# Designing a minibinder for a Cellulomonas SCP2 domain-containing protein

The target is an SCP2 domain-containing protein from an unclassified Cellulomonas, possibly a single domain of it.

Target sequence: MSVSAVGTRGWAARPWQSKASVSVQSSRLTAARMVELAVEASRHVQDDRGWVAVRDRGAMRVDLRIRDMVRDDGAEVMQFHVEMALGAGRVTARSSVDSFQVKESGLAGLVSAGNKKILGYSAYERYMEVFGALVSADDPAAQVSFTSGK

Starting binder sequence: MRKRPGETEAEFARRILNDPGIYEEIRNNYSFSEAVKLLREEGFRPRAAVIFAQAIKSGSRESKEEFLRDFSR

A model of the two together, with the target as the first chain:
Amino acid sequence: MSVSAVGTRGWAARPWQSKASVSVQSSRLTAARMVELAVEASRHVQDDRGWVAVRDRGAMRVDLRIRDMVRDDGAEVMQFHVEMALGAGRVTARSSVDSFQVKESGLAGLVSAGNKKILGYSAYERYMEVFGALVSADDPAAQVSFTSGK
Amino acid sequence: MRKRPGETEAEFARRILNDPGIYEEIRNNYSFSEAVKLLREEGFRPRAAVIFAQAIKSGSRESKEEFLRDFSR
Repeated sequence: MSVSAVGTRGWAARPWQSKASVSVQSSRLTAARMVELAVEASRHVQDDRGWVAVRDRGAMRVDLRIRDMVRDDGAEVMQFHVEMALGAGRVTARSSVDSFQVKESGLAGLVSAGNKKILGYSAYERYMEVFGALVSADDPAAQVSFTSGK
Repeated sequence: MRKRPGETEAEFARRILNDPGIYEEIRNNYSFSEAVKLLREEGFRPRAAVIFAQAIKSGSRESKEEFLRDFSR
């Protein structure tokens, strides 16, 4: 399976936006429930920010993609996943970007690699917020944290 | 705006969506997390508050119609 031309590169060279993630931890929810919530979150991020859809659903992992619905043909601009882990009586879930495309800009040469923007980030950001909020709605004691990648 | 006695959650959501002053205030001047908190305080159940907040922040007519359809199920 091939990855896009701007797929995974060395971590230090990646734009900050491509390092962003949400992490959740719950002692009440199951991995199966976390998978359900990760899938459900995608249904609520289908608008002008981008169209989030599930690519694959496993017992401990959901793979997702984002299409840019404003661009011609609704091109896929990002793939990401949410992966669950069990430990110490708790379930954790963490998002991570797998492939992305950098925004083209006439001023792109003025922006360092880490500060360049990626396509689909607005939808990814909202997805992380919605997923975290759905977890909190199910378990008010769940820990939800966001990493900006900065 | 407050939920009325006897009003269902879906009826209240429709009143908010049809009040441009309230709808636009939430959409334009609240972050997503602030909107969730506000809707919880106004009487929406936790999950409904999340879904409705996102419907408002999305802002498209299609998103509002889709929310009302799904919410009424």

All structures and binding effects here are computed, so however believable they seem, none has been measured.

## The loop before helix 4

Step 1. What does R45→S do in this binder loop?

Prediction: Computed binding goes up sharply. Neither arginine nor serine keeps a steady hold on the target, so contacts do not explain the gain. Removing a positive charge might help indirectly. With S45, this design becomes the reference, the best so far, on which substitutions are made and against which they are judged.

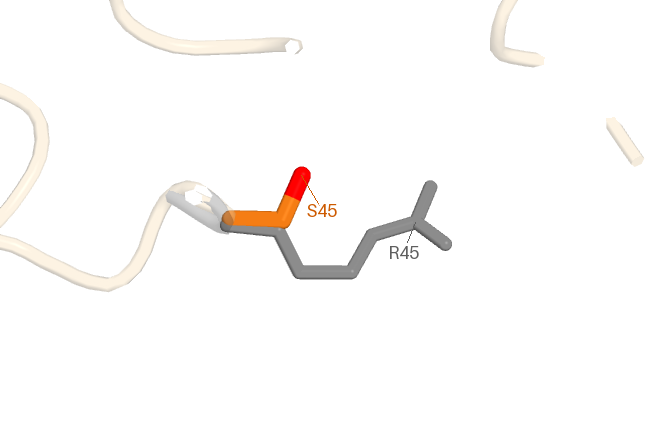
Binder R45→S, with the old side chain gray and the new one orange; target residues, blue in close-ups, are too distant to be drawn here. Throughout, dashed lines are the polar contacts of just the one model drawn; some don't hold up in repeat predictions, and the text doesn't count them.

## Helices 3 and 4 against the target's helices

Step 2. How does P46→V/V50→M in binder helix 4 fare?

Prediction: Predicted affinity decreases greatly. In the reference, P46 rests against target A137, and V50 against target A133 and L134. The variant cannot be placed reliably on the target. Methionine may be too long for this nonpolar patch, or proline may shape the helix, but the two effects cannot be separated.

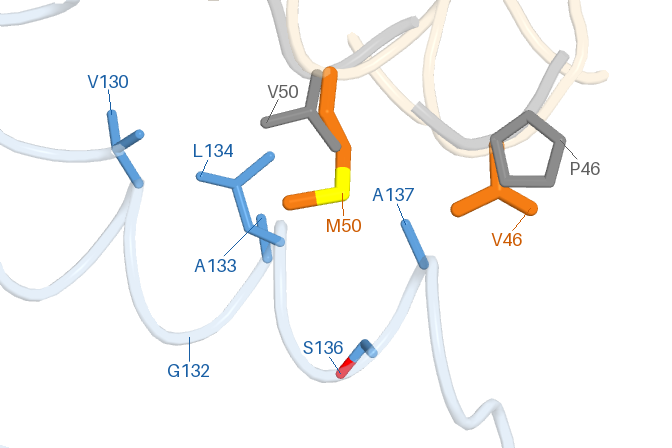
P46→V/V50→M laid onto the reference's pose, near target A133, L134 and A137.

Step 3. What follows from Q54→N, further along helix 4?

Prediction: This is expected to be a much weaker binder. Q54 hydrogen-bonds to the target's H44 backbone and to R126, and lies against H44, R126 and V130. Asparagine, one carbon shorter, keeps the hydrogen bonds and the V130 contact but loses the close fit against H44 and R126. That may be costly in this particular sequence.

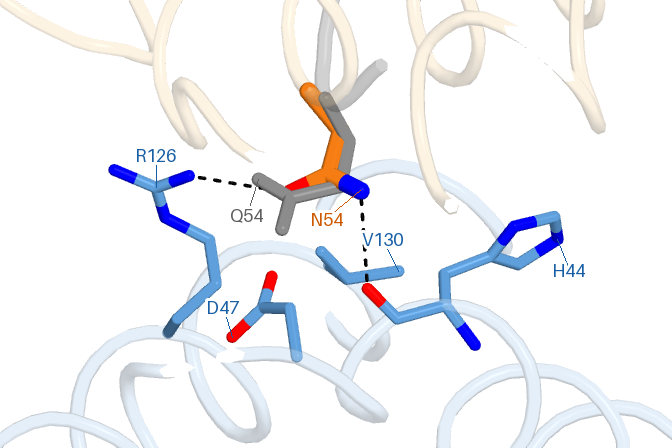
Q54→N with target H44, D47, R126 and V130.

Step 4. What about Q54→R/D70→E, in binder helices 4 and 5?

Prediction: Computed binding goes down steeply, and no dependable arrangement of the complex emerges. D70 had no lasting target contact, so suspicion falls on R54, which replaces a neutral hydrogen-bonding amide with a long, positive side chain near target R126. The pairing leaves this unproven.

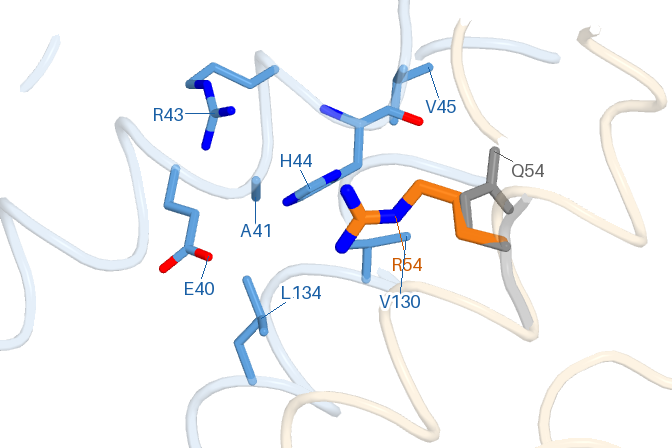
Q54→R laid onto the reference's pose, near target E40, R43, H44 and V130.

Step 5. How does the binder respond to F32→Y in helix 3?

Prediction: The substitution is expected to hurt badly. F32 lies across target R126, E129, V130 and A133, whereas the tyrosine variant has no trustworthy placement. The only addition is a hydroxyl, which suggests that the site has little tolerance for extra length or polarity at the ring's tip.

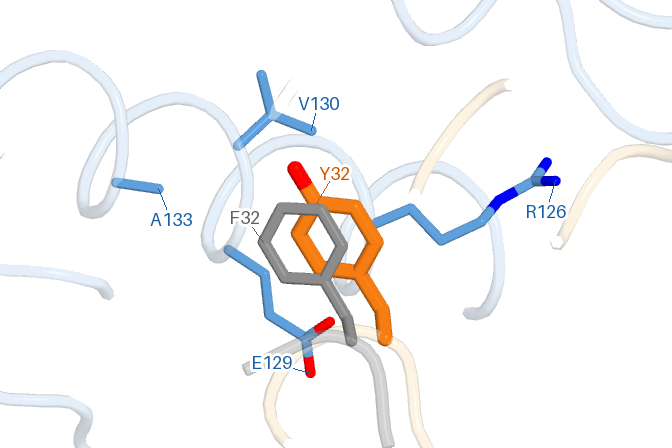
F32→Y with target R126, E129, V130 and A133.

Step 6. What happens with F32→Y/R47→Y, spanning helices 3 and 4?

Prediction: Predicted affinity decreases sharply, and the binding geometry is uncertain. Binder R47 forms a salt bridge with target E40, although it also sits near the positive target R33. Tyrosine cannot form that bridge. Since F32→Y alone produces a large predicted loss, this step says little about position 47.

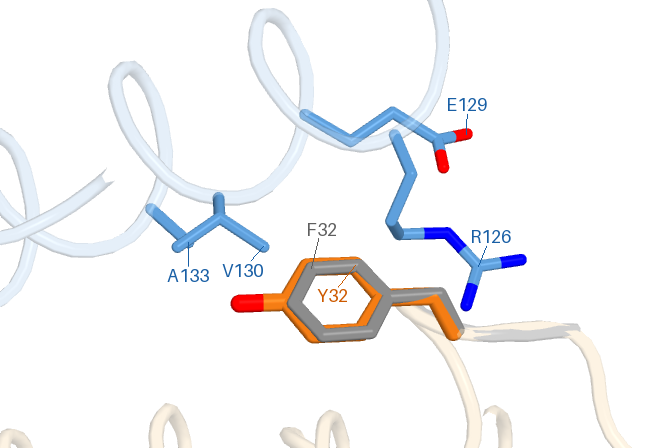
F32→Y laid onto the reference's pose, beside target R126, E129, V130 and A133.

Step 7. Where does V50→A/Q54→R/E66→Q, in helices 4 and 5, lead?

Prediction: The variant is expected to be a far weaker binder, with no reliable position on the target. Alanine offers less surface than V50 to target A133 and L134, arginine again replaces the amide at 54, and E66 only grazed target R43. Both R54 designs fare poorly, but neither isolates it.

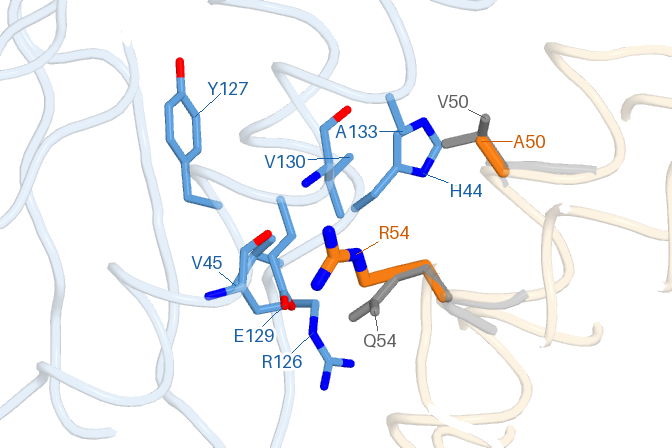
V50→A/Q54→R laid onto the reference's pose, near target H44, R126, V130 and A133.

Step 8. What is the effect of R47→N/S58→G/S60→A, in helix 4 and the following loop?

Prediction: Computed binding goes down a long way, and the model cannot settle on a complex. Asparagine lacks the charge that paired R47 with target E40. Binder S58 rested on target D47, which S60 just brushed. Glycine removes the side chain at 58 and may loosen the helix. Any of these changes could contribute.

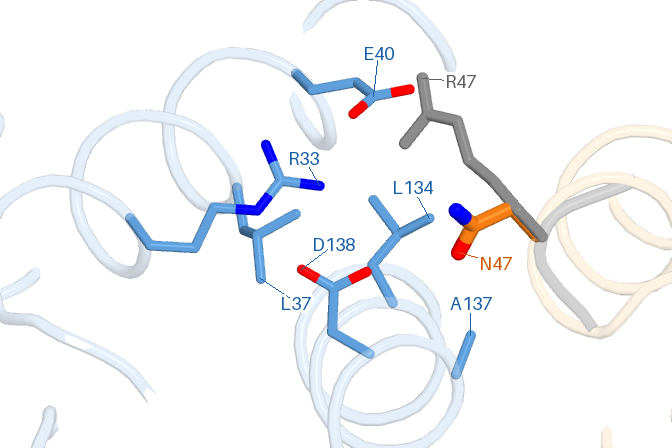
R47→N laid onto the reference's pose, near target R33, L37 and E40.

Step 9. How does P46→W/I51→H in helix 4 turn out?

Prediction: The pair is expected to hurt severely, leaving the binder's placement in doubt. Tryptophan is much bulkier than the proline that met target A137, and histidine is more polar than the isoleucine that lay against target H44. Crowding and poorer nonpolar contact are both possible causes.

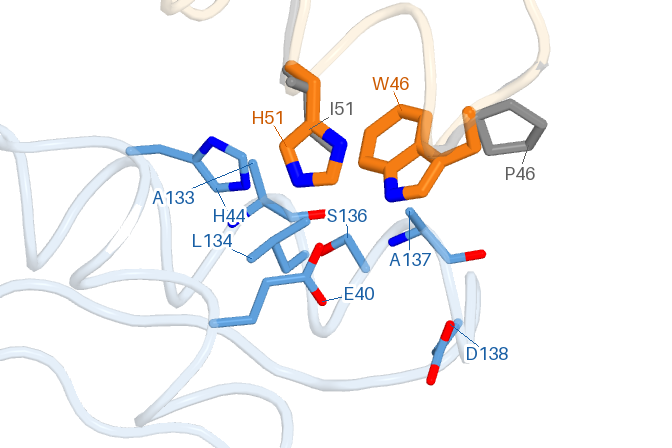
P46→W/I51→H laid onto the reference's pose, near target H44, L134 and A137.

## Around target D47 and E40

Step 10. What does S60→D do in the binder loop after helix 4?

Prediction: Predicted affinity decreases greatly. Serine made glancing contact with target D47, while aspartate makes no steady contact at all. So faint a contact hardly accounts for the loss. Repulsion between the aspartates or an altered loop shape may be involved.

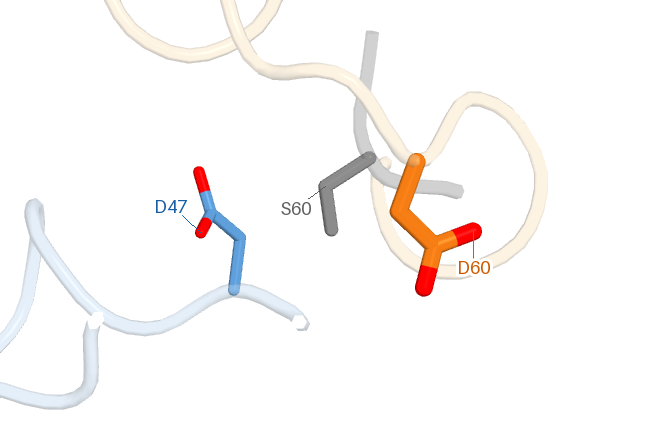
S60→D beside target D47.

Step 11. What comes of I51→L/S60→L/D70→A, across helix 4, the loop and helix 5?

Prediction: This is expected to be a much weaker binder. L51 keeps the contact with target H44 and also reaches L134, L60 presses against target D47, and position 70 still has no stable partner. The added contacts do not explain the decline, and no single substitution can be blamed.

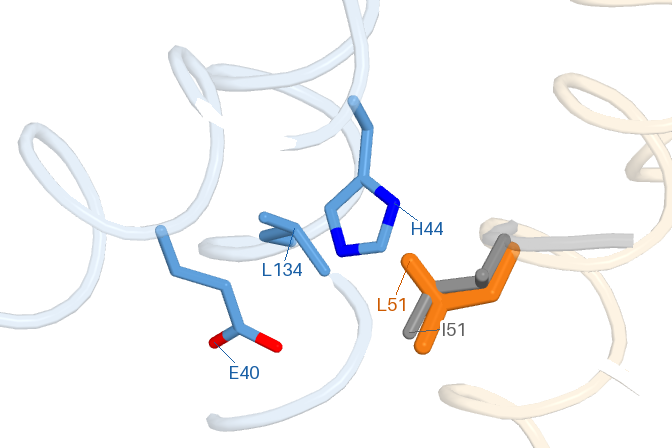
I51→L with target E40, H44 and L134.

Step 12. How does R47→K in binder helix 4 compare?

Prediction: Computed binding goes down, though less than in the preceding step. Lysine preserves the salt bridge to target E40 and avoids the close approach to target R33, which looks favorable on paper. These contacts leave the loss unexplained, though arginine's broad, flat tip may suit the site better. The reference still differs from the start only by R45→S.

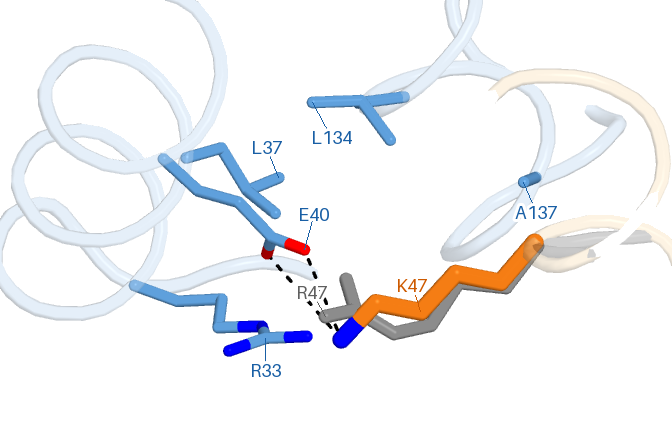
R47→K with target R33, L37, E40, L134 and A137.

## The binder's outer surface and the site around target R126

Step 13. What results from E25→D/R73→Q, in helix 2 and at the binder's C-terminus?

Prediction: Predicted affinity increases. Neither position has a persistent target contact before or after, so the interface offers no explanation. A positive charge is removed, as in step 1, but its role is not isolated. Both substitutions join S45 in the new reference.

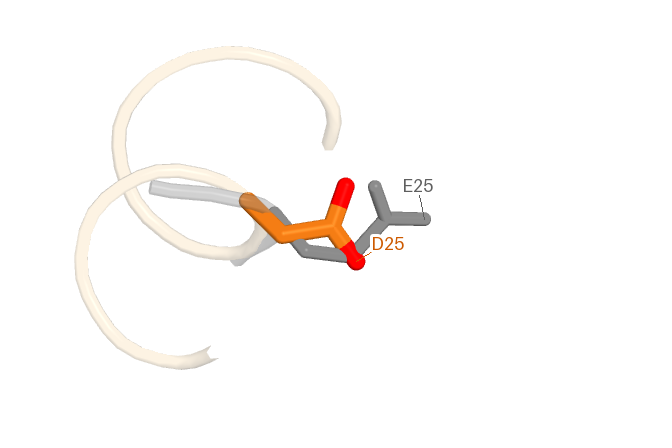
E25→D, with no target residue near enough to be drawn.

Step 14. What does F32→R do in helix 3?

Prediction: Arginine is expected to hurt greatly, and no convincing bound arrangement is found. It might seem a partner for target E129, but it gives up the ring that covered V130 and A133 and brings positive charge near target R126. Together with F32→Y, this suggests a preference for a wholly nonpolar side chain.

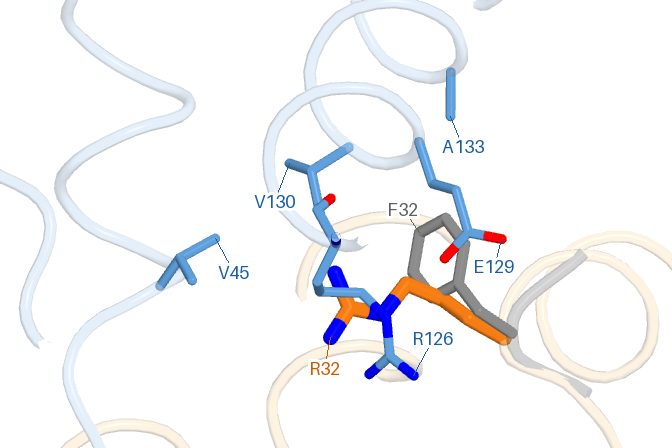
F32→R laid onto the reference's pose, near target R126, E129, V130 and A133.

Step 15. How does P20→E/Q54→N/S63→L, in helices 2, 4 and 5, fare?

Prediction: The variant is expected to be a stronger binder. Position 20 has no steady target contact either way. L63 lightly meets target R43, H44, Q46 and D47, where serine had no regular contact. N54 makes the same contacts as in step 3, and binder F32 no longer lies against target R126.

Q54→N alone caused a large predicted loss in the earlier reference, so either its effect depends on the surrounding sequence or its companions outweigh it. L63 is a plausible contributor, but is never tested alone. All three substitutions enter the reference.

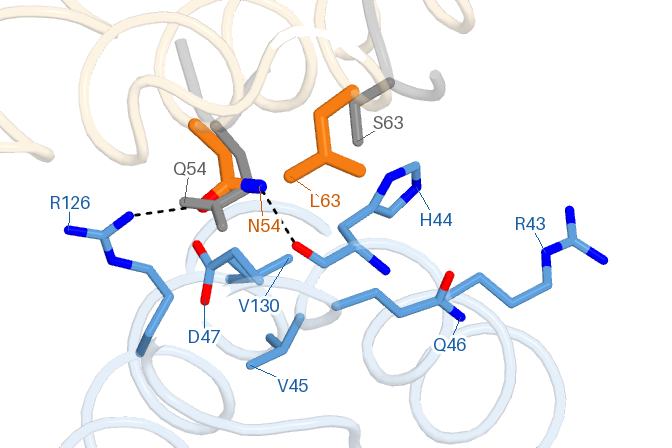
Q54→N/S63→L with target R43, H44, Q46, D47, R126 and V130.

Step 16. What happens with S58→K in binder helix 4?

Prediction: Computed binding goes down sharply. In the current reference, S58 only skims target D47 and R126. Lysine lies against both and forms a salt bridge with D47. Its bulk, or its charge beside R126, may cost more than the bridge returns. The reference keeps S58.

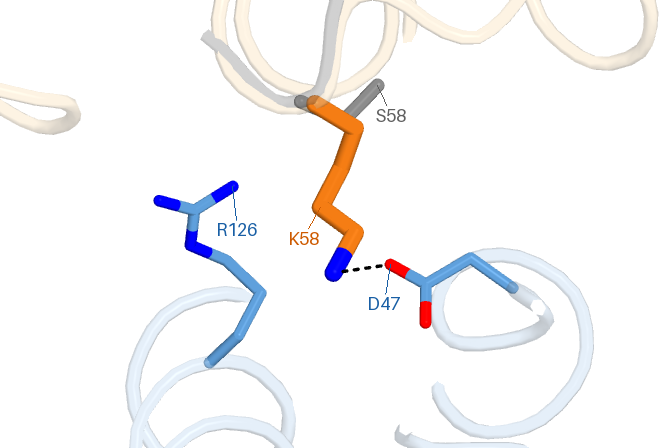
S58→K with target D47 and R126.

## The whole interface

The best design comes from step 15 and carries P20→E/E25→D/R45→S/Q54→N/S63→L/R73→Q. Its interface is modelled with confidence, and it is expected to be a much stronger binder than the start.

Final binder sequence: MRKRPGETEAEFARRILNDEGIYEDIRNNYSFSEAVKLLREEGFSPRAAVIFANAIKSGSRELKEEFLRDFSQ

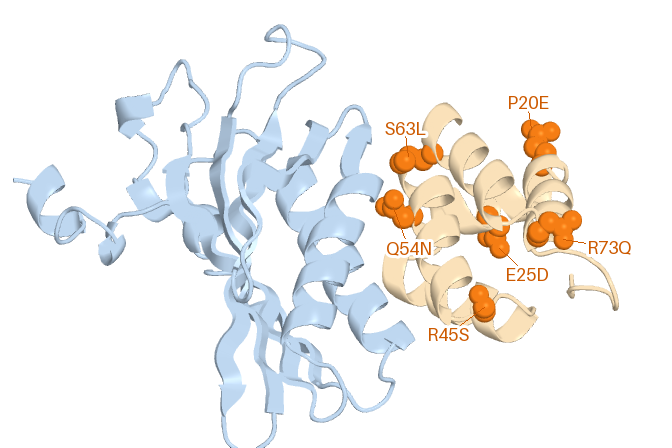
The final complex, with the target pale blue, the binder pale orange and side chains that differ from the start as orange spheres.

The predictions favor a nonpolar core on the binder, with phenylalanine at 32 against target E129, V130 and A133. Beside it, P46 meets target A137, V50 meets A133 and L134, and I51 meets H44. These three were changed only in combinations, so the case for each is less certain.

Among the binder's polar positions, the predictions favor arginine over lysine at 47, opposite target E40. At 54 they favor a neutral amide that hydrogen-bonds to the target's H44 backbone and R126, with asparagine succeeding only alongside other changes. Serine remains the preferred residue at 58 and 60, near target D47, and also improves predicted binding at 45, without steady target contact.

They disfavor tyrosine or arginine at 32, lysine at 58, aspartate at 60 and, less conclusively, arginine at 54 and bulkier residues at 46 and 50. On this target, an added contact or salt bridge does not by itself mean better predicted binding.